The target was the endoribonuclease YbeY from an unclassified Desulfotomaculum.

Target sequence: MPVYVSSFLEPGANNEEELVRVTVEAVREVLSWGKASDLAEVSVVFVSEEYIQYLNNLYRKVDSPTDVLAFAMQEGESLVSMEEELILGDVIIALAVAEKQSVEQGHSLEQEVACLVVHGVLHLLGHDHQTDEEETTMREIEKEILEKLGWNVA

Starting nanobody, numbered sequentially along the chain: QVQLQESGGGLVQAGGSLRLSCAASGSSLRIAWAGWYRQAPGKEREFVATILPFGRTFYADSVKGRFTISRDNAKNTVYLQMNSLKPEDTAVYYCAVSLALEAEDFPGNQYWGQGTQVTVSS

In silico complex, binder last:
């Protein structure tokens, strides 16, 4: 099950090996929860706050930083209906934003990254949170997955 | 040792075209992610274009519709096709790439080319 992890950052990422491991484990757990094909492919890219703000403005018309963006290769809900379309898409994470959020939330950077990866991959699988009900359901799913990964979620 | 060979720069009249190339060599690694940046004299380096691992592309507003980033995985090369060039496109253009050992490995630090000069005359 290919999981591609890359970064568009200058040097100095802390615990790069651990961040990759956490990212790969989180992607695989979400895909397992969603019953995705074993051949499904996901890419996770760590970027600067400035670049994710730029992408957010270009794609969503929101000129502000965000913590995570997800770019699905397919639209719609049936991500497993086409046997030959195995690429789910890219999850883009602003590592500096994740660092700030981990301090604010009182947990490790690794836990924050896991949270953002789970959130992003659920979006690649077609989950959304446009309504209050959808948002509540998605947060419950995220909590379930994170707890299975061994994170203590409040 | 990873080496990036940038080429395709030069002097061109406004309205003209250039194609920049950035070829990675010195390793069996593949380009996972790539981007182009530019720096005009006295200014900070700015984003121009990027191509994500699965082929999605993004462009700065100033070049959207005129520039196209593409990738040839067989040649381990990234391209920037620049059309309808303007004097304000004059800059040193830098290629930046992440290389991957395997699909699940972190590709390490970003690699930068030495830069190629693009000069657009009016």
């Amino acid at each position: 099950m290919p999981v591609y992890v890359s970064s568009f950052l200058e040097p100095g990422a802390n615990n790069e090996e651990e961040l990759v491991r956490v990212t790969v484990e989180a992607v695989r757990e979400v895909l397992s929860w969603g019953k995705a094909s074993d051949l499904a492919e996901v890419s996770v890219v760590f970027v600067s706050e400035e670049y994710i703000q730029y992408l957010n403005n270009l794609y969503r018309k929101v000129d502000s930083p965000t913590d995570v963006l997800a770019f699905a290769m397919q639209e719609g809900e049936s991500l497993v209906s086409m046997e030959e379309e195995l690429i789910l898409g890219d999850v883009i994470i602003a590592l500096a934003v994740a660092e700030k959020q981990s301090v604010e939330q009182g947990h490790s950077l690794e836990q924050e990254v896991a949270c953002l990866v789970v959130h992003g991959v659920l979006h690649l699988l077609g989950h959304d949170h446009q309504t209050d009900e959808e948002e509540t359901t998605m947060r419950e799913i995220e909590k379930e997955i994170l707890e299975k990964l061994g994170w203590n979620v409040a | 040792q990873v080496q990036l060979q940038e080429s395709g720069g030069g002097l061109v009249q406004a309205g003209g075209s250039l194609r920049l190339s950035c070829a990675a060599s010195g390793s069996s690694l593949r380009i996972a992610w790539a981007g182009w940046y530019r720096q005009a004299p006295g200014k900070e380096r700015e984003f121009v274009a990027t191509i994500l691992p699965f082929g999605r592309t993004f462009y700065a507003d100033s070049v959207k519709g005129r520039f196209t980033i593409s990738r040839d995985n067989a040649k381990n090369t990234v391209y920037l096709q620049m059309n309808s060039l303007k004097p304000e496109d004059t800059a040193v253009y830098y290629c930046a790439v992440s290389l991957a050992l395997e699909a699940e490995d972190f590709p390490g630090n970003q690699y930068w080319g030495q830069g190629t000069q693009v000069t657009v005359s009016s």

All structures and outcomes described here were computed, and none was measured.

The first mutant replaced W with F at position 33 of the nanobody's CDR1 and P with Y at position 53 of CDR2. It outperformed the starting design in silico. F33 kept the contact with target F8 and added V45 and Y51. Y53 still touched target S43, traded V45 for Y4, and hydrogen-bonded through its backbone to D90, which may reflect the amide hydrogen that proline lacks. Either replacement could have supplied the gain. Both were kept in the template, the running best on which each new mutant was built.

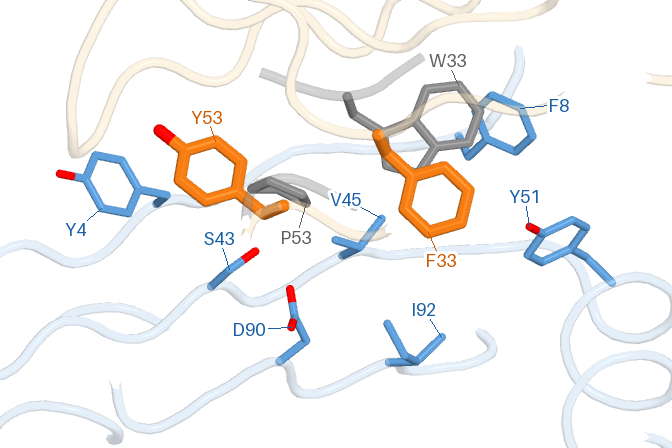
W to F at 33 and P to Y at 53 near target Y4, F8, V45 and D90, with old side chains gray, new ones orange and target residues blue. Here and below, any dashes link polar atoms that lie close in one sampled model; the text goes by what most predictions agree on, which may be fewer bonds.

F to I at position 33, together with L to Y at position 52 in CDR2, was predicted to bind more weakly than the template. I33 lost target Y51, while Y52 hydrogen-bonded to it and exchanged F71 for V45. Neighboring Y53 lost its hold on target S43 and D90, suggesting that the bulkier Y52 had displaced the loop.

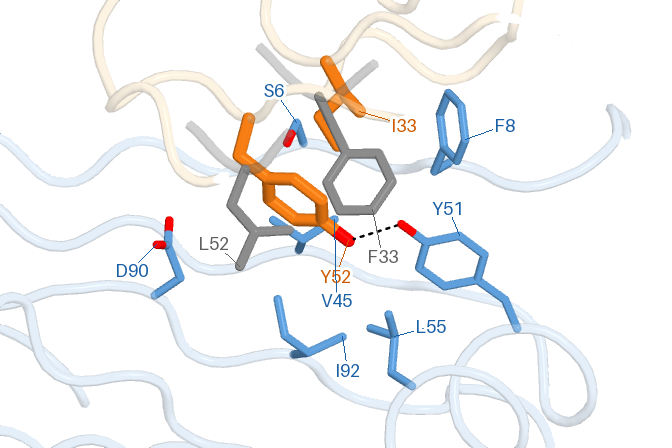
L to Y at 52 and F to I at 33, with target F8, V45, Y51 and I92.

A mutant with F to Y at both positions 54 and 58 in CDR2 underperformed badly in silico and yielded no reliable complex. In the template, F54 lay against target Y4, E41, V42, S43, I87 and G89, and F58 against L55, L58, Y59 and F71. An added hydroxyl may have been hard to bury at either site.

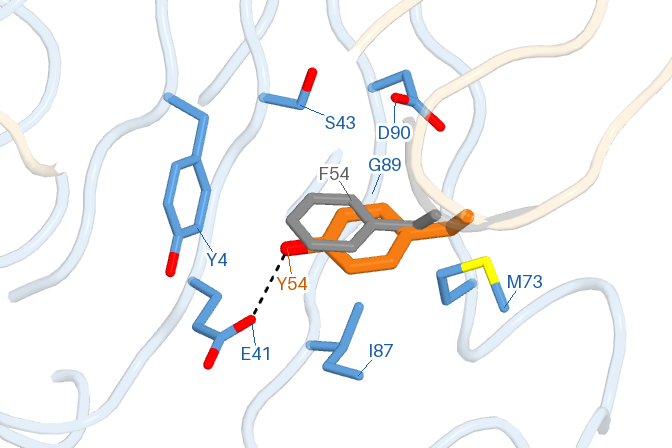
F to Y at 54, with target Y4, E41, S43 and I87.

A to V at position 103 in CDR3 left predicted binding about the same. Alanine had grazed target V3, and valine only brushed V3, V24 and R28, as befits a peripheral position. The template kept alanine.

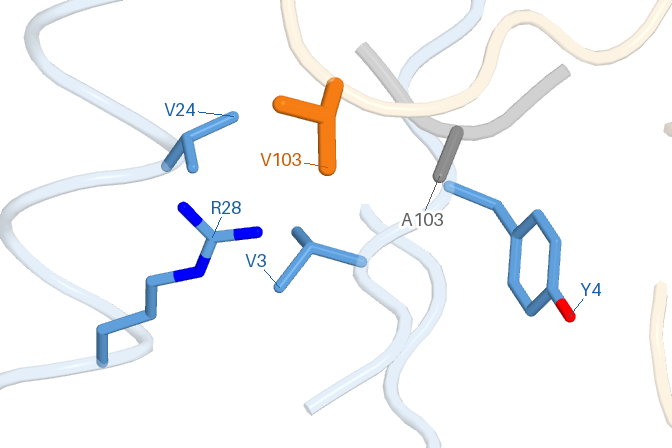
A to V at 103, with target V3, V24 and R28.

Combining L to G at position 52 with F to I at position 54 gave much weaker predicted binding and no dependable pose. Glycine removed the side chain that had met target F71, D90 and I92, and isoleucine removed the flat ring next to the strand around S43. Together they probably stripped too much surface from CDR2.

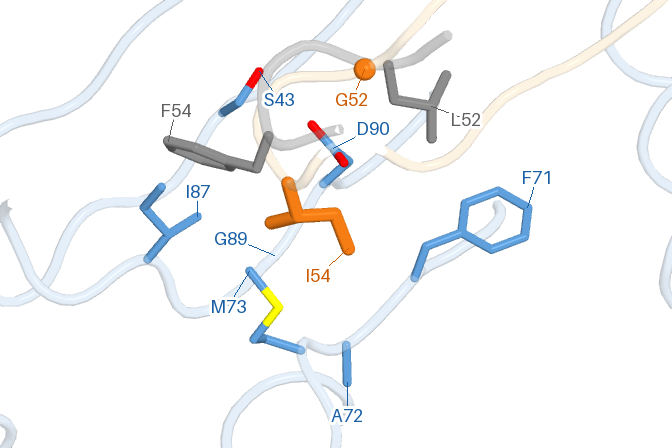
F to I at 54 and L to G at 52, with target S43, F71, I87 and D90.

The next mutant, S to Y at position 98 and A to S at position 103, both in CDR3, underperformed heavily in silico and could not be placed with confidence. S98 had hydrogen-bonded to the backbone of target S7, where a tyrosine might not fit. It was the likelier cause, given the marginal role of A103, but was not tested alone.

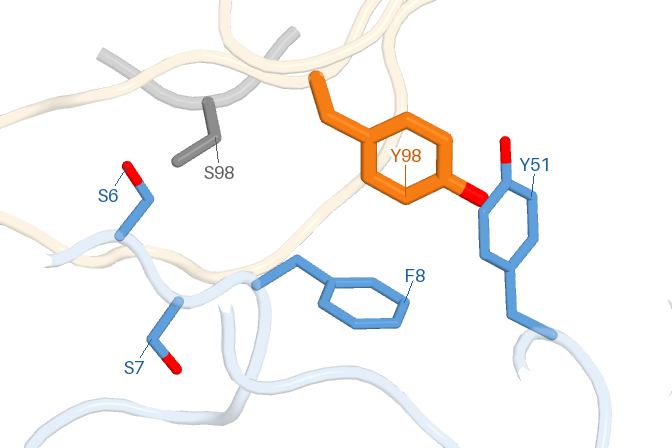
S to Y at 98, with target S6, S7 and F8.

With F to L at position 54 as its only replacement, the nanobody was predicted to bind more weakly. Leucine retained target Y4, S43 and I87 but fell short of E41, V42 and G89, and the adjacent Y53 lost S43 and D90. Hydrophobicity alone was apparently insufficient without the breadth of the ring.

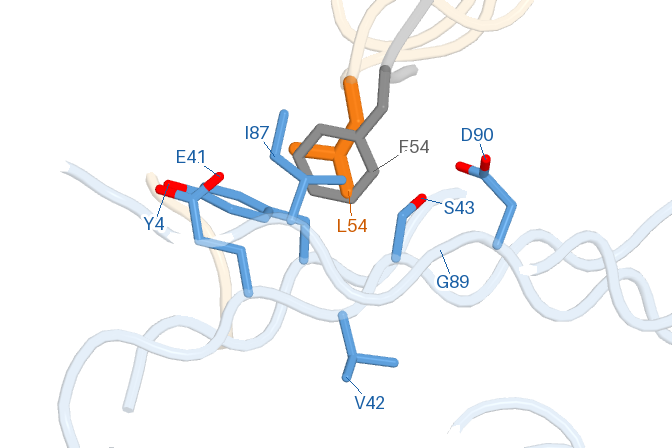
F to L at 54, with target Y4, E41, V42, S43, I87 and G89.

Pairing F to Y at position 58 with F to M at position 106 in CDR3 sharply weakened predicted binding and left no credible pose. F106 had rested against target helix residues E16 and V20, and F58 in the largely nonpolar patch around L55 and F71. Both mutants carrying Y58 had fared poorly, which cast suspicion on its hydroxyl, although each had a second replacement.

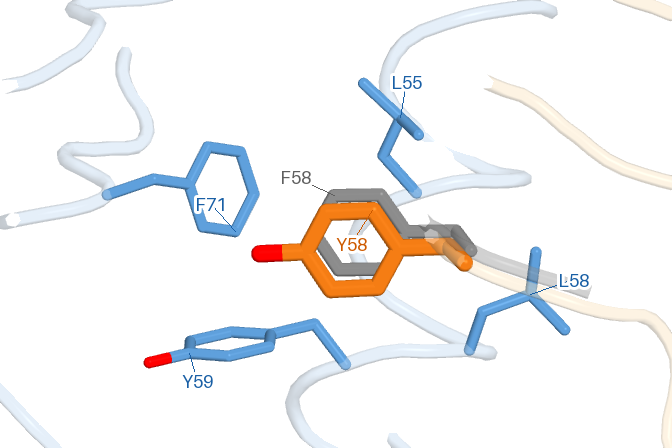
F to Y at 58, with target L55, L58, Y59 and F71.

Y to N at position 53 and R to G at position 56, both in CDR2, underperformed the template in silico. N53 preserved the contact with target S43 and the backbone hydrogen bond to D90 but lost Y4. G56 gave up arginine's contact with target F71 and its hydrogen bond to the A72 backbone. Either loss could have accounted for the decline.

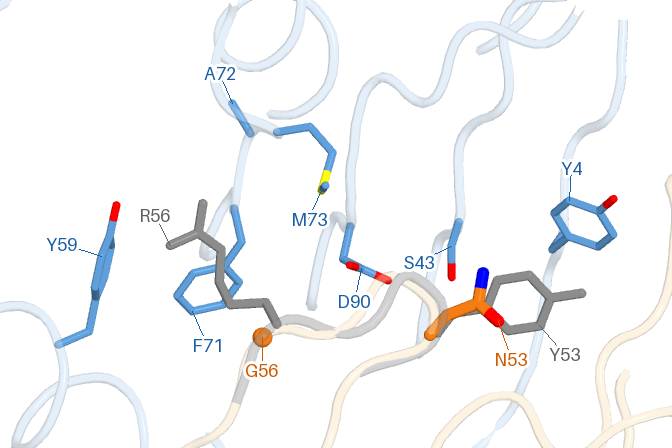
Y to N at 53 and R to G at 56, with target Y4, F71, A72 and D90.

F to I at position 33, this time alone, was predicted to bind much more tightly and became the template. Isoleucine met the same target residues as phenylalanine, F8, V45 and Y51, while nanobody S98 gained a contact with F8 and Y37 lost one. These contacts did not explain so large a gain, though a compact, branched side chain may have fitted better. The result also implicated Y52 in the second mutant's decline.

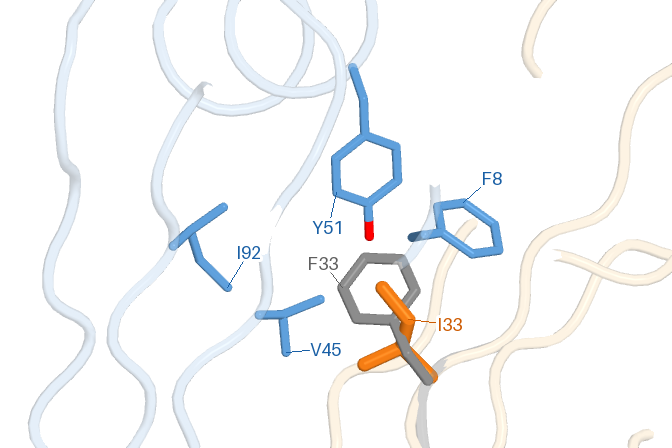
F to I at 33, with target F8, V45, Y51 and I92.

I to A at position 33 with F to N at position 54 greatly underperformed the new template in silico. Alanine only skimmed target F8 and no longer reached V45 or Y51. N54 formed hydrogen bonds with target F71 and D90 but, of the ring's former partners, kept only M73. The new polar contacts apparently could not repay the lost nonpolar surface.

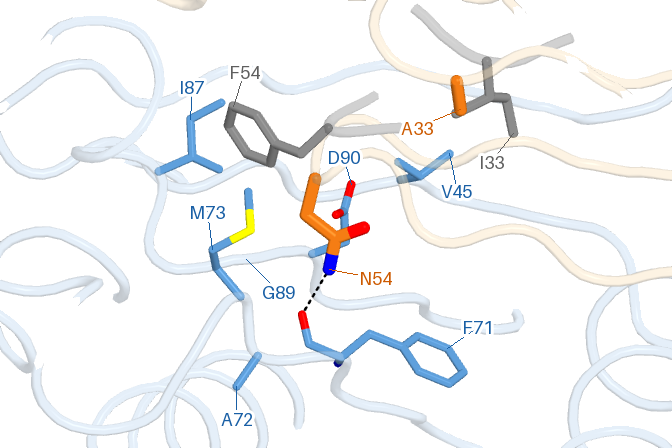
F to N at 54 and I to A at 33, with target V45, F71, M73 and D90.

Predicted binding was essentially unchanged by G to S at position 108 in CDR3. A glancing contact with target S7 became a hydrogen bond from the nanobody backbone, which may have been worth little more than the bond to water it replaced. Glycine was retained.

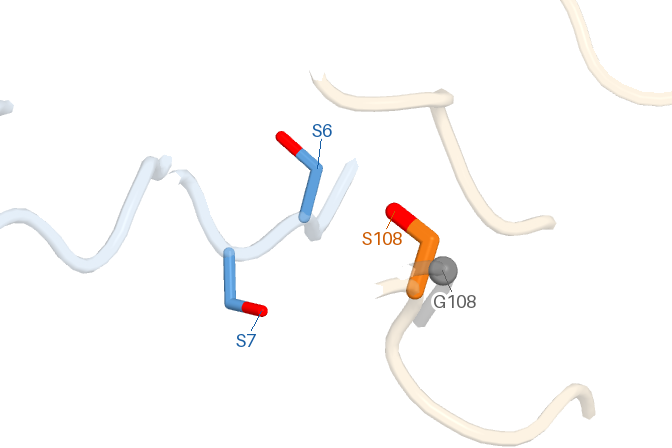
G to S at 108, with target S6 and S7.

T to L at position 50 in CDR2, combined with F to H at position 54, was predicted to bind far more weakly. L50 touched target Y51 and L55 but could not reproduce threonine's hydrogen bond to Y51. H54 hydrogen-bonded to target D90 and lay by F71, M73 and G89, abandoning Y4, I87 and the stretch from E41 to S43. A polar ring seemed a poor substitute, though L50 may have shared the blame.

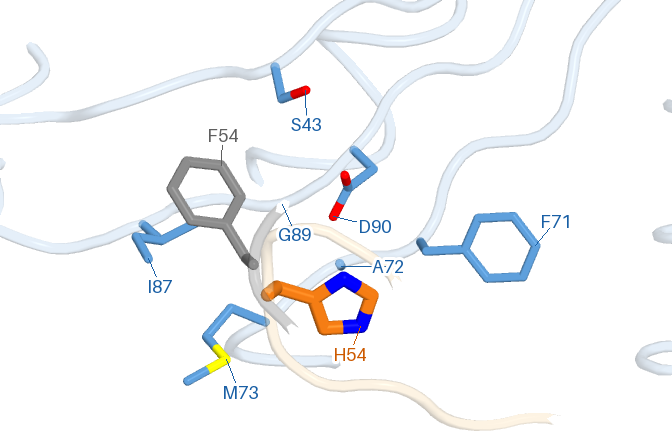
F to H at 54, with target S43, F71, M73 and D90.

A mutant carrying A to P at position 100 and L to Y at position 101, both in CDR3, outperformed the template in silico and took its place. L101 had only grazed target V3, Y4 and V5. Y101 paired backbone to backbone with V5 and also lay against S6, S7, E16 and V20, bridging a strand and a helix. P100 made only faint contact but may have stiffened the loop, so the credit could not be divided.

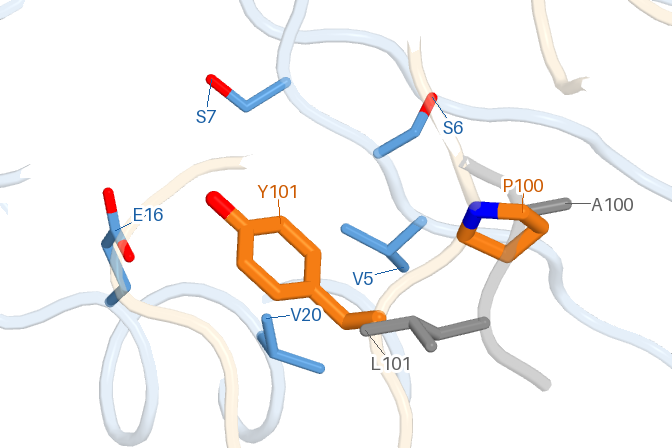
L to Y at 101 and A to P at 100, with target V5, S6, S7, E16 and V20.

F to D at position 54 with G to S at position 108 underperformed severely in silico, giving no trustworthy complex. Since S108 had been neutral in the previous template, aspartate was the probable cause. It removed the ring and put a negative charge at a site flanked by target E41 and D90.

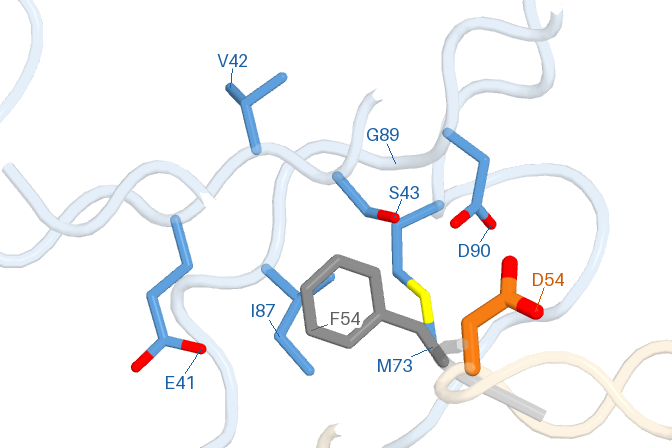
F to D at 54, with target E41, S43, I87 and D90.

The single replacement F to V at position 58 made predicted binding much weaker. Valine kept target L55 but lost L58, Y59 and F71, and nanobody L52 came away from F71, D90 and I92. The large ring thus appeared both to cover its own patch and to hold the rest of CDR2 in place.

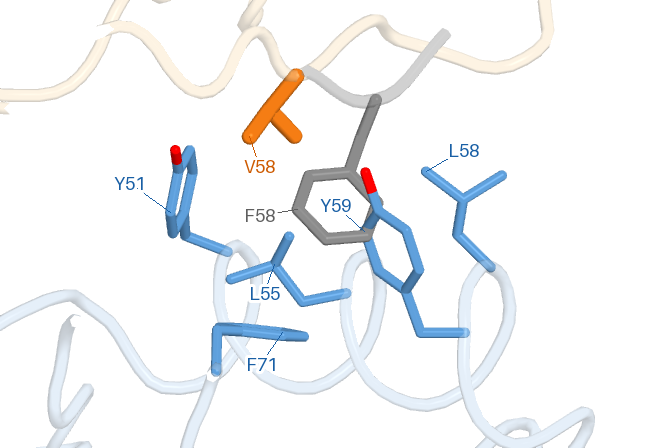
F to V at 58, with target L55, L58, Y59 and F71.

Finally, F to L at position 54 with F to S at position 58 fell far below the template in silico, with no convincing pose. Both rings, which had spanned the target from Y4 to F71, were gone. The result agreed with the losses seen when each position was made smaller separately.

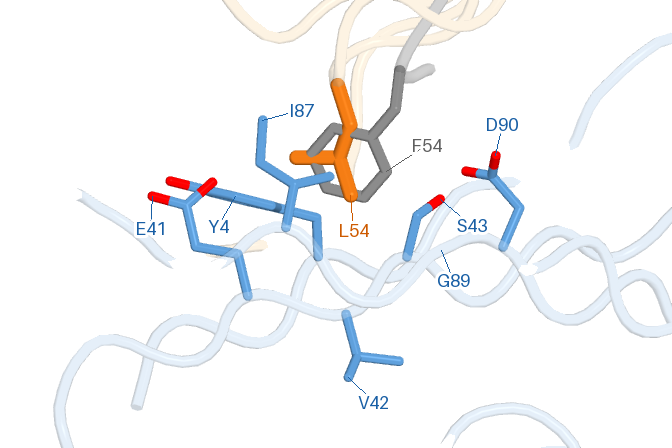
F to L at 54, with target Y4, S43, I87 and G89.

The best design overall was therefore the template carrying I33, Y53, P100 and Y101. It had a confidently modelled interface and was predicted to bind far more tightly than the starting nanobody.

Final sequence: QVQLQESGGGLVQAGGSLRLSCAASGSSLRIAIAGWYRQAPGKEREFVATILYFGRTFYADSVKGRFTISRDNAKNTVYLQMNSLKPEDTAVYYCAVSLPYEAEDFPGNQYWGQGTQVTVSS

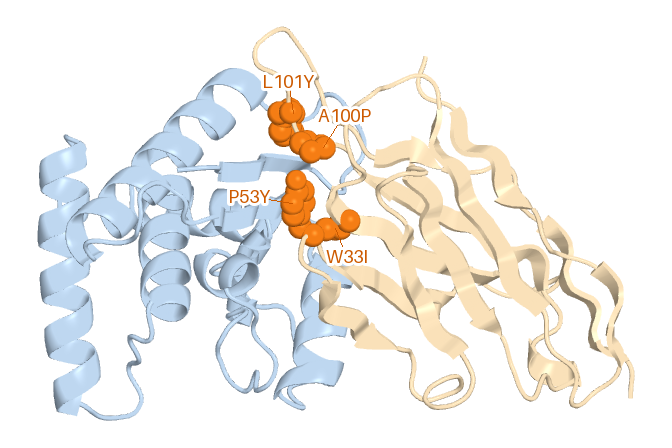
The final complex, with the target pale blue, the nanobody pale orange and side chains differing from the start as orange spheres.

For this target, the predictions favor phenylalanine at nanobody positions 54 and 58, the first against target Y4, E41 to S43, I87 and G89, and the second against L55, L58, Y59 and F71. They prefer isoleucine to an aromatic ring at position 33, beside target F8 and V45. With less certainty, because these positions were only changed in pairs, they favor T50 hydrogen-bonding to target Y51, L52 against F71 and I92, Y53 reaching Y4, R56 bonding to the A72 backbone, and Y101, alongside P100, spanning V5 to V20. Nanobody positions 103 and 108 offered little with the replacements tried. The predictions argue against smaller side chains at 54 and 58, and probably against polar or charged ones there and bulky ones at 52 or 98. Mutants that gained hydrogen bonds while giving up close nonpolar contact did worse in silico.